A tryptophan on a loop of the target, a DUF192 domain-containing protein from a Gammaproteobacteria bacterium, lay between two parts of a 78-residue minibinder: its N-terminal loop and its fourth helix. All structures and effects on binding described here were computed, and none was measured.

Target sequence: MRVYNYTAMEKKRERYKLLKSQLYASALFLLLFVSIVESKDKYLEELIHIPVSIENNLGEKIEFKAYIAQNYKQKRKGLMYIENLPENESMLFHFNPPRDVSMWMKNTVISLDIIFLDSNKKIIKIHRNAEPESLKSIRSVKKAEWVLEINAGLSENYKIDIGNIVSFEVQNTLN

Starting binder sequence: AFTRDTDLDGDYNNPEVQARIDALLASYPDPNDPRYQKVKAMWEELRRTGKGPTQAELDAGDKNTLEAFAAFVDALEA

Co-folded model of the target and the binder:
């Protein structure tokens, strides 16, 4: 008699519905995660990047891949929303003409060392361990043409200091 | 990221920006909130001169000034 086992069929149906809803929730979470990761990767991938070399006072050369922020929109965004910057990667901001530059950590969730360069690509200021999300101005004070942002702690670890020379070539191909 | 505090890039004199500034101001339930007053003053000055706060004003700015400026920039560029 098939009818007298109706309760067993109801329990099976209820477990199936619960498992199905758990599967949908897991799939939705994965879709949100993949979408977030893809968006951040796509932003940096669309920027021009160049090699940058810093010679410290010991004559050691430290190399970075530098993403270029050239126009207003690129400089304004910078490394906002980036949750992972590989230690060999950086961002180079161009300010032409040179000026007293003001940087902030708005929407910037990783800590950075912020390195200000003059027109000769000489380090004139290092702001170490910039606080994530801080809205305070971090200023070059002296005229800066470039700002290089690297992961926090690397300037100390690599003995990068004021007066060190940064070597790179930015093509005037942004015409 | 950089703030570019005196030369906010763009022409913000349009109805869509005005609507976003109105919405930002309305998000402060008390018009005596220092952030409300600072957003309002920043908007009035930007419309009058085309310029945002000076770097000196931001350097001297308290937490309310900095929060107001961050929210103001978001409304301008939303």
């Amino acid at each position: 008699m098939r009818v007298y086992n109706y309760t067993a069929m109801e329990k099976k149906r209820e477990r199936y519905k619960l498992l199905k809803s758990q599967l949908y929730a897991s799939a939705l979470f994965l879709l949100l995660f993949v979408s977030i990761v893809e968006s951040k990767d796509k932003y940096l991938e669309e920027l021009i990047h160049i090699p940058v070399s810093i010679e410290n006072n010991l004559g050691e050369k430290i190399e970075f891949k530098a993403y270029i922020a050239q126009n207003y929109k690129q400089k304004r965004k910078g490394l906002m929303y980036i949750e992972n910057l590989p230690e060999n990667e950086s961002m180079l901001f161009h300010f032409n003409p040179p000026r007293d530059v003001s940087m902030w950590m708005k929407n910037t969730v990783i800590s950075l060392d912020i390195i200000f360069l003059d027109s000769n690509k000489k380090i004139i200021k290092i702001h170490r361990n910039a606080e994530p999300e801080s809205l305070k101005s971090i200023r070059s004070v002296k005229k800066a043409e470039w700002v290089l942002e690297i992961n926090a702690g690397l300037s100390e670890n690599y003995k990068i200091d004021i007066g060190n020379i940064v070597s790179f070539e930015v093509q005037n191909t942004l015409n | 990221a950089f703030t570019r505090d005196t030369d906010l890039d763009g022409d913000y004199n349009n109805p869509e920006v005005q609507a976003r500034i109105d919405a930002l101001l309305a998000s402060y339930p008390d018009p005596n909130d220092p952030r409300y007053q600072k957003v309002k003053a920043m908007w009035e000055e930007l419309r009058r001169t085309g310029k945002g706060p000076t770097q000196a004003e931001l350097d001297a700015g308290d937490k309310n000034t900095l929060e107001a400026f961050a929210a103001f920039v978001d409304a301008l560029e939303a």

The tryptophan was W104. In the starting model, binder A1 hydrogen-bonded to its backbone, while T3, F69 and A70 packed against it. Binder D59, D74 and E77 formed salt bridges with target R139, K106 and R76, respectively. Each mutant was compared with the parent sequence, meaning the best design up to that point.

The binder replacements D9A and L58I scored far below the starting sequence. D9 had rested against target Y72, and L58 had only grazed target S137. The mutant could not be placed confidently on the target, a result that these modest contacts did not explain.

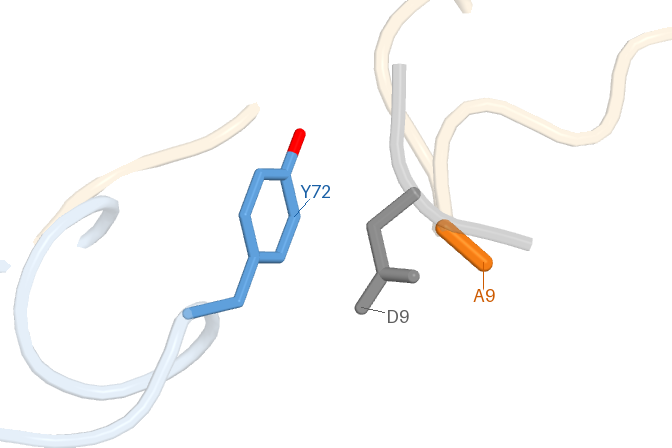
D9A near target Y72, with the mutant laid onto the parent's pose (old side chain gray, new side chain orange, target residues blue). Here and below, any dashes link polar atoms that lie close in one sampled model; the discussion ignores those that don't recur across predictions.

The pair A1V and R4E was computed to be unfavorable. Valine kept the backbone hydrogen bond to target W104 and added packing on R76 and K77. Glutamate turned a like-charge encounter with target R99 into a salt bridge. Both changes looked reasonable locally, so the contacts left the decline unexplained.

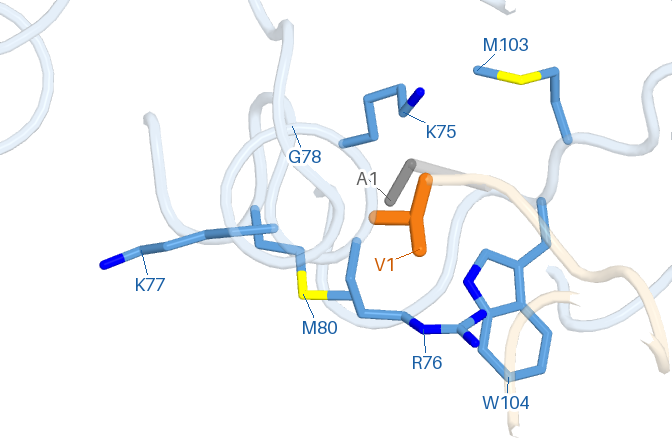
A1V among target R76, K77, M80 and W104.

A mutant carrying F2A and F69Y scored above the starting design and became the parent sequence. Y69 packed on target W104 as phenylalanine had, but the binder's N-terminal loop slid along by one residue. F2 had lain among target Y72, K75, R76, F95 and M103. Now A2 took over the backbone bond to W104, T3 bonded to the backbone of K75, and R4 to that of S102. This brought A1 against target M103, with backbone hydrogen bonds to L79 and E149. Removing the ring plausibly allowed the new register, although neither replacement was tested alone.

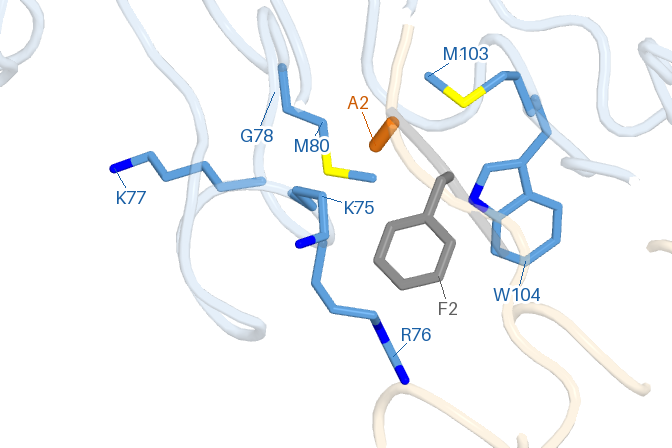
F2A beside target R76, K77, M80 and W104.

Introducing A70N and D74N into helix 4 was computed to be strongly unfavorable. A70 had nestled against target W104, K106 and L135, whereas asparagine made no lasting contact. The neutral N74 gave up the salt bridge to K106, and the binder shifted on the target. A larger, polar group in a close nonpolar fit and the loss of a charge pair could each have contributed.

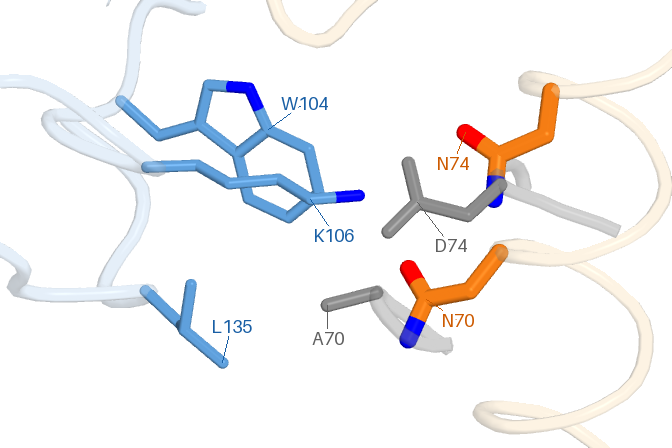
A70N and D74N facing target W104, K106 and L135.

With A1V and R4L, the mutant scored level with the parent sequence, which was retained. Valine preserved the backbone bonds at position 1 and reached further, to target M105, L112 and I114. Leucine kept the backbone bond to target S102 and packed on M103 and W104, but lacked arginine's hydrogen bond to the L135 backbone. The extra nonpolar contact brought no net predicted gain.

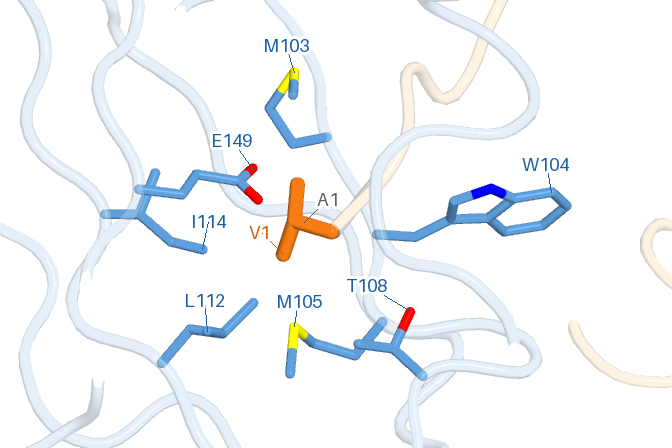
A1V among target M103, M105, L112, I114 and E149.

Y69V together with E77A scored far below the parent sequence, and no reliable binding arrangement emerged. Binder Y69 had packed on target W104, and binder E77 had paired with target R76. Valine offers much less surface to an indole than an aromatic ring does, and alanine cannot form a salt bridge, so either loss might have loosened helix 4.

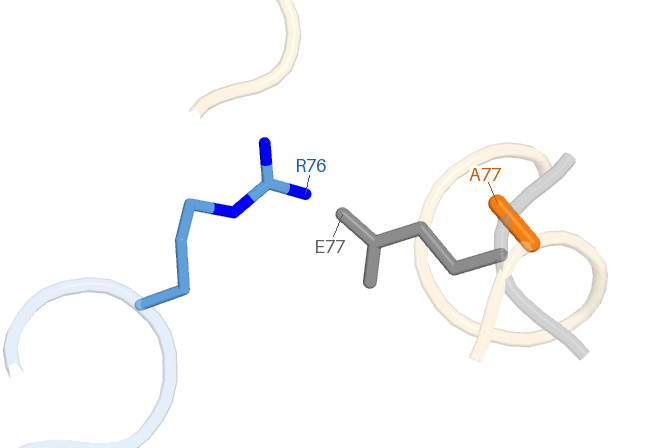
E77A near target R76, with the mutant laid onto the parent's pose.

The combination of A1E and V73A was computed to be highly unfavorable. The binder's placement became uncertain, leaving only the old contacts as a guide. A1 had sat against target M103 and hydrogen-bonded to E149, so a glutamate there would probably face both nonpolar surroundings and a like charge. V73 had merely brushed target R76, making its truncation the less obvious suspect.

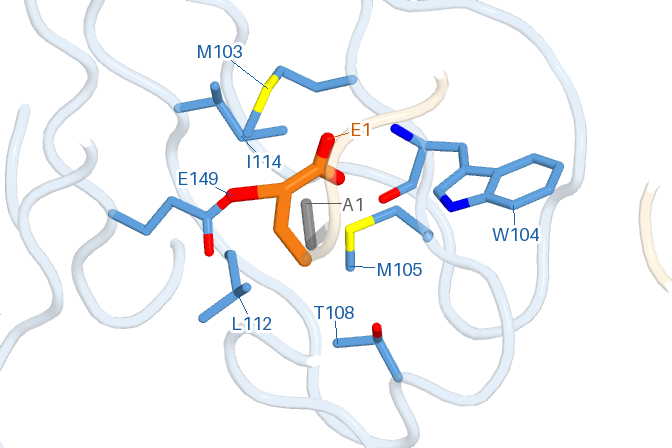
A1E with target M103, M105, L112, I114 and E149.

Next came A2K and T3I, which scored below the parent sequence. Lysine kept the backbone bond to target W104 and gained a hydrogen bond to the R76 backbone, but brought a positive charge close to target K106. Isoleucine extended its packing to target Y72 and M103, while losing the side-chain hydrogen bond from threonine to the K75 backbone. Repulsion or the missing hydroxyl may have outweighed the added packing.

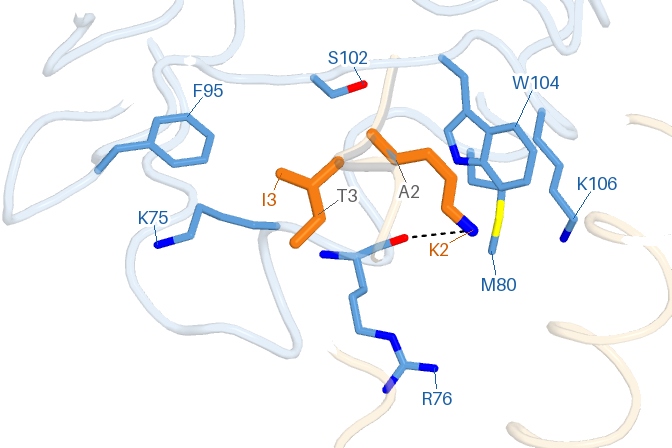
A2K and T3I among target K75, R76, F95, W104 and K106.

A2P with Q55L was computed to be roughly neutral and was not carried forward. Proline, which has no backbone NH to donate, moved against target K75, F93, F95 and M103. The loop slipped back toward its starting register, with binder A1 bonding to W104 and T3 to S102. In helix 3, leucine exchanged glutamine's hydrogen bond to target S102 for packing on S102 and R139. A different pose could thus score comparably.

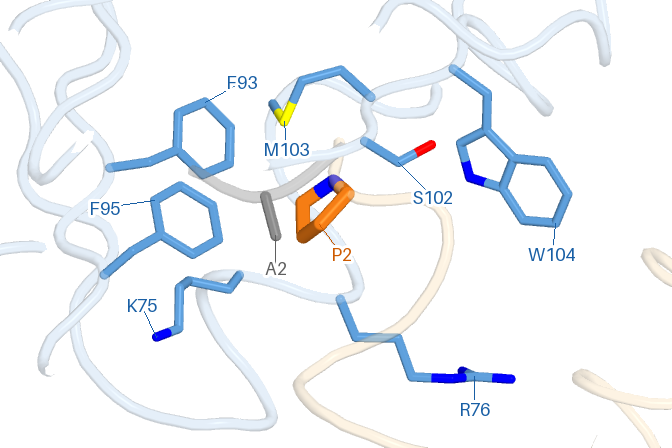
A2P against target K75, F93, F95 and M103.

The mutant bearing A70L and D74S fell far below the parent sequence in score. No dependable pose was found. Leucine may have been too bulky for alanine's place against target W104, K106 and L135, and serine removed the charge that paired with K106. As with the asparagines, enlarging position 70 and neutralizing position 74 came together, so their costs could not be separated.

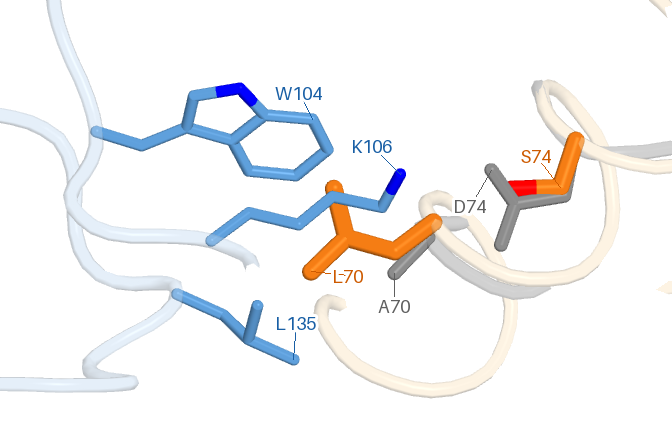
A70L and D74S by target W104, K106 and L135, with the mutant laid onto the parent's pose.

Replacements A1M and V73Y were computed to be unfavorable. Methionine retained the backbone bonds at position 1 and spread onto target W104, M105, I114 and I138. Tyrosine packed on target R76 and hydrogen-bonded to it. Both residues gained contacts, which gave no clear account of the poorer result.

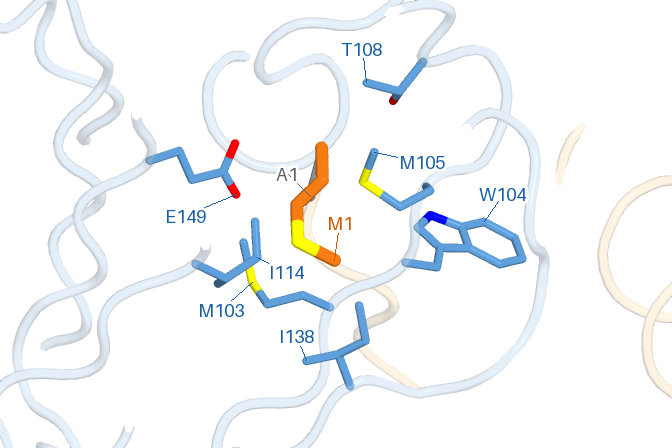
A1M among target M103, M105, I114, I138 and E149.

T3N and V73R scored well below the parent sequence, by a large margin. Asparagine still touched target K75 and F95 and kept the backbone bond to K75, but threonine's other hydrogen bonds, to K75 and W104, disappeared. Arginine packed on target W104 and R76, setting its positive charge beside that of R76. Electrostatic repulsion was a likely contributor.

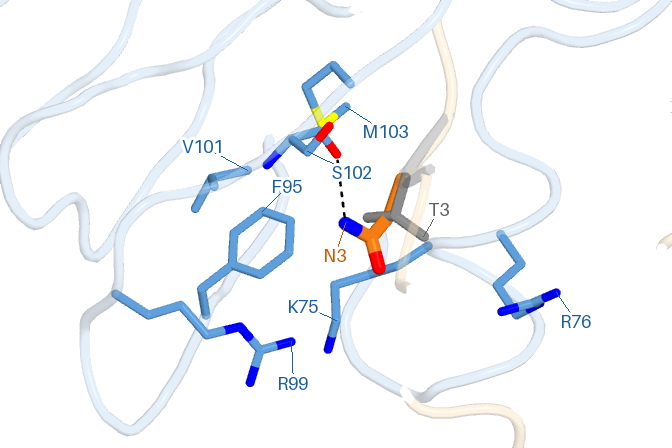
T3N near target K75, R76 and F95.

R4M combined with V73E was computed to be favorable, and this mutant became the parent sequence. Methionine kept the backbone bond to target S102 and lay along S102, M103, W104 and S137. Glutamate replaced valine's faint contact with salt bridges to target R76 and K106, while binder E77 lost its own bridge to R76. Leucine at position 4 had made the same contacts as methionine in a mutant that showed no gain. That hinted at charge complementarity at position 73 as the larger influence, without isolating it.

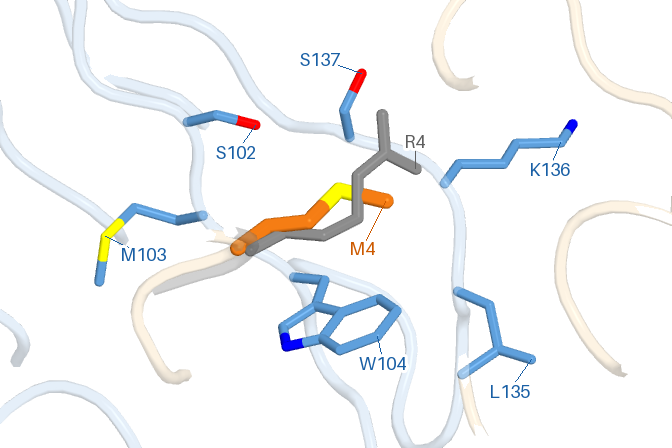
R4M alongside target S102, M103, W104 and S137.

Adding T3F and K63S gave a mutant that scored above the parent sequence and replaced it. Phenylalanine preserved the backbone bond to target K75 and packed among Y72, K75, F95 and R99, returning a ring to much the same patch that binder F2 had once occupied. Binder D5 and Q55 gained hydrogen bonds to target Y72 and S137, respectively. Neither residue at position 63 made sustained contact with the target, so aromatic packing was the more evident explanation, though an indirect effect of serine remained possible.

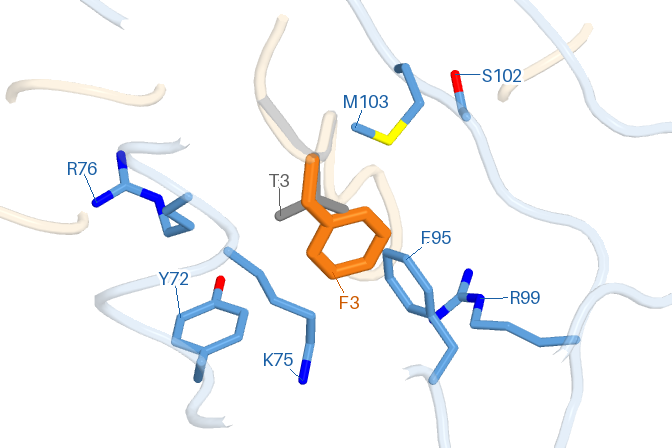
T3F among target Y72, K75, F95 and R99.

A2W with M4V was computed to be markedly unfavorable. Tryptophan took the place beside target Y72, K75 and F95, and the loop returned to its starting register. Binder A1 lost its hold on target L79, M103 and E149, F3 moved to bond with S102, and V4 touched only Y72. The large ring apparently displaced F3 and pulled position 4 away from W104. The register alone was probably not the whole cause, since the proline mutant had slipped similarly without penalty.

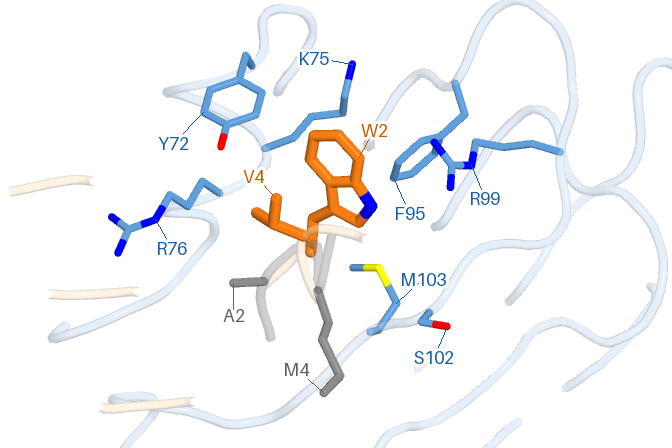
A2W and M4V with target Y72, K75, F95 and S102.

The best design overall carried F2A, T3F, R4M, K63S, F69Y and V73E. It scored far above the starting sequence, and its interface was predicted with confidence.

Final binder sequence: AAFMDTDLDGDYNNPEVQARIDALLASYPDPNDPRYQKVKAMWEELRRTGKGPTQAELDAGDSNTLEAYAAFEDALEA

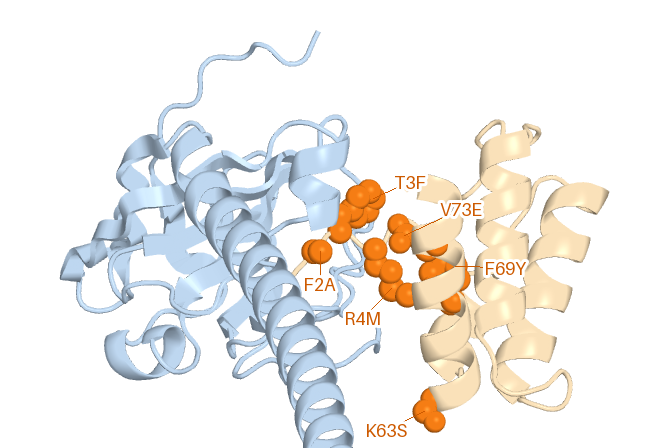
The final complex, with the target in pale blue, the binder in pale orange and side chains that differ from the start as orange spheres.

Taken together, the predictions favored a binder whose first four residues made backbone hydrogen bonds to target L79, W104, K75 and S102, in that order. Alanine suited positions 1 and 2, phenylalanine at 3 covered the patch around target Y72 and F95, and methionine at 4 lay along M103 and W104. On helix 4, they favored an aromatic residue at 69 and a small one at 70 against W104. Acidic side chains matched the basic rim, with binder E73 and D74 facing target R76 and K106, D59 facing R139, and D7 facing R99.

The features to avoid, all inferred from paired replacements, were a negative charge at position 1, lysine or a large ring at 2, a positive charge at 73, and added bulk at 70 with loss of the acid at 74. Larger side chains that simply touched more of the target were no guarantee of better predicted binding.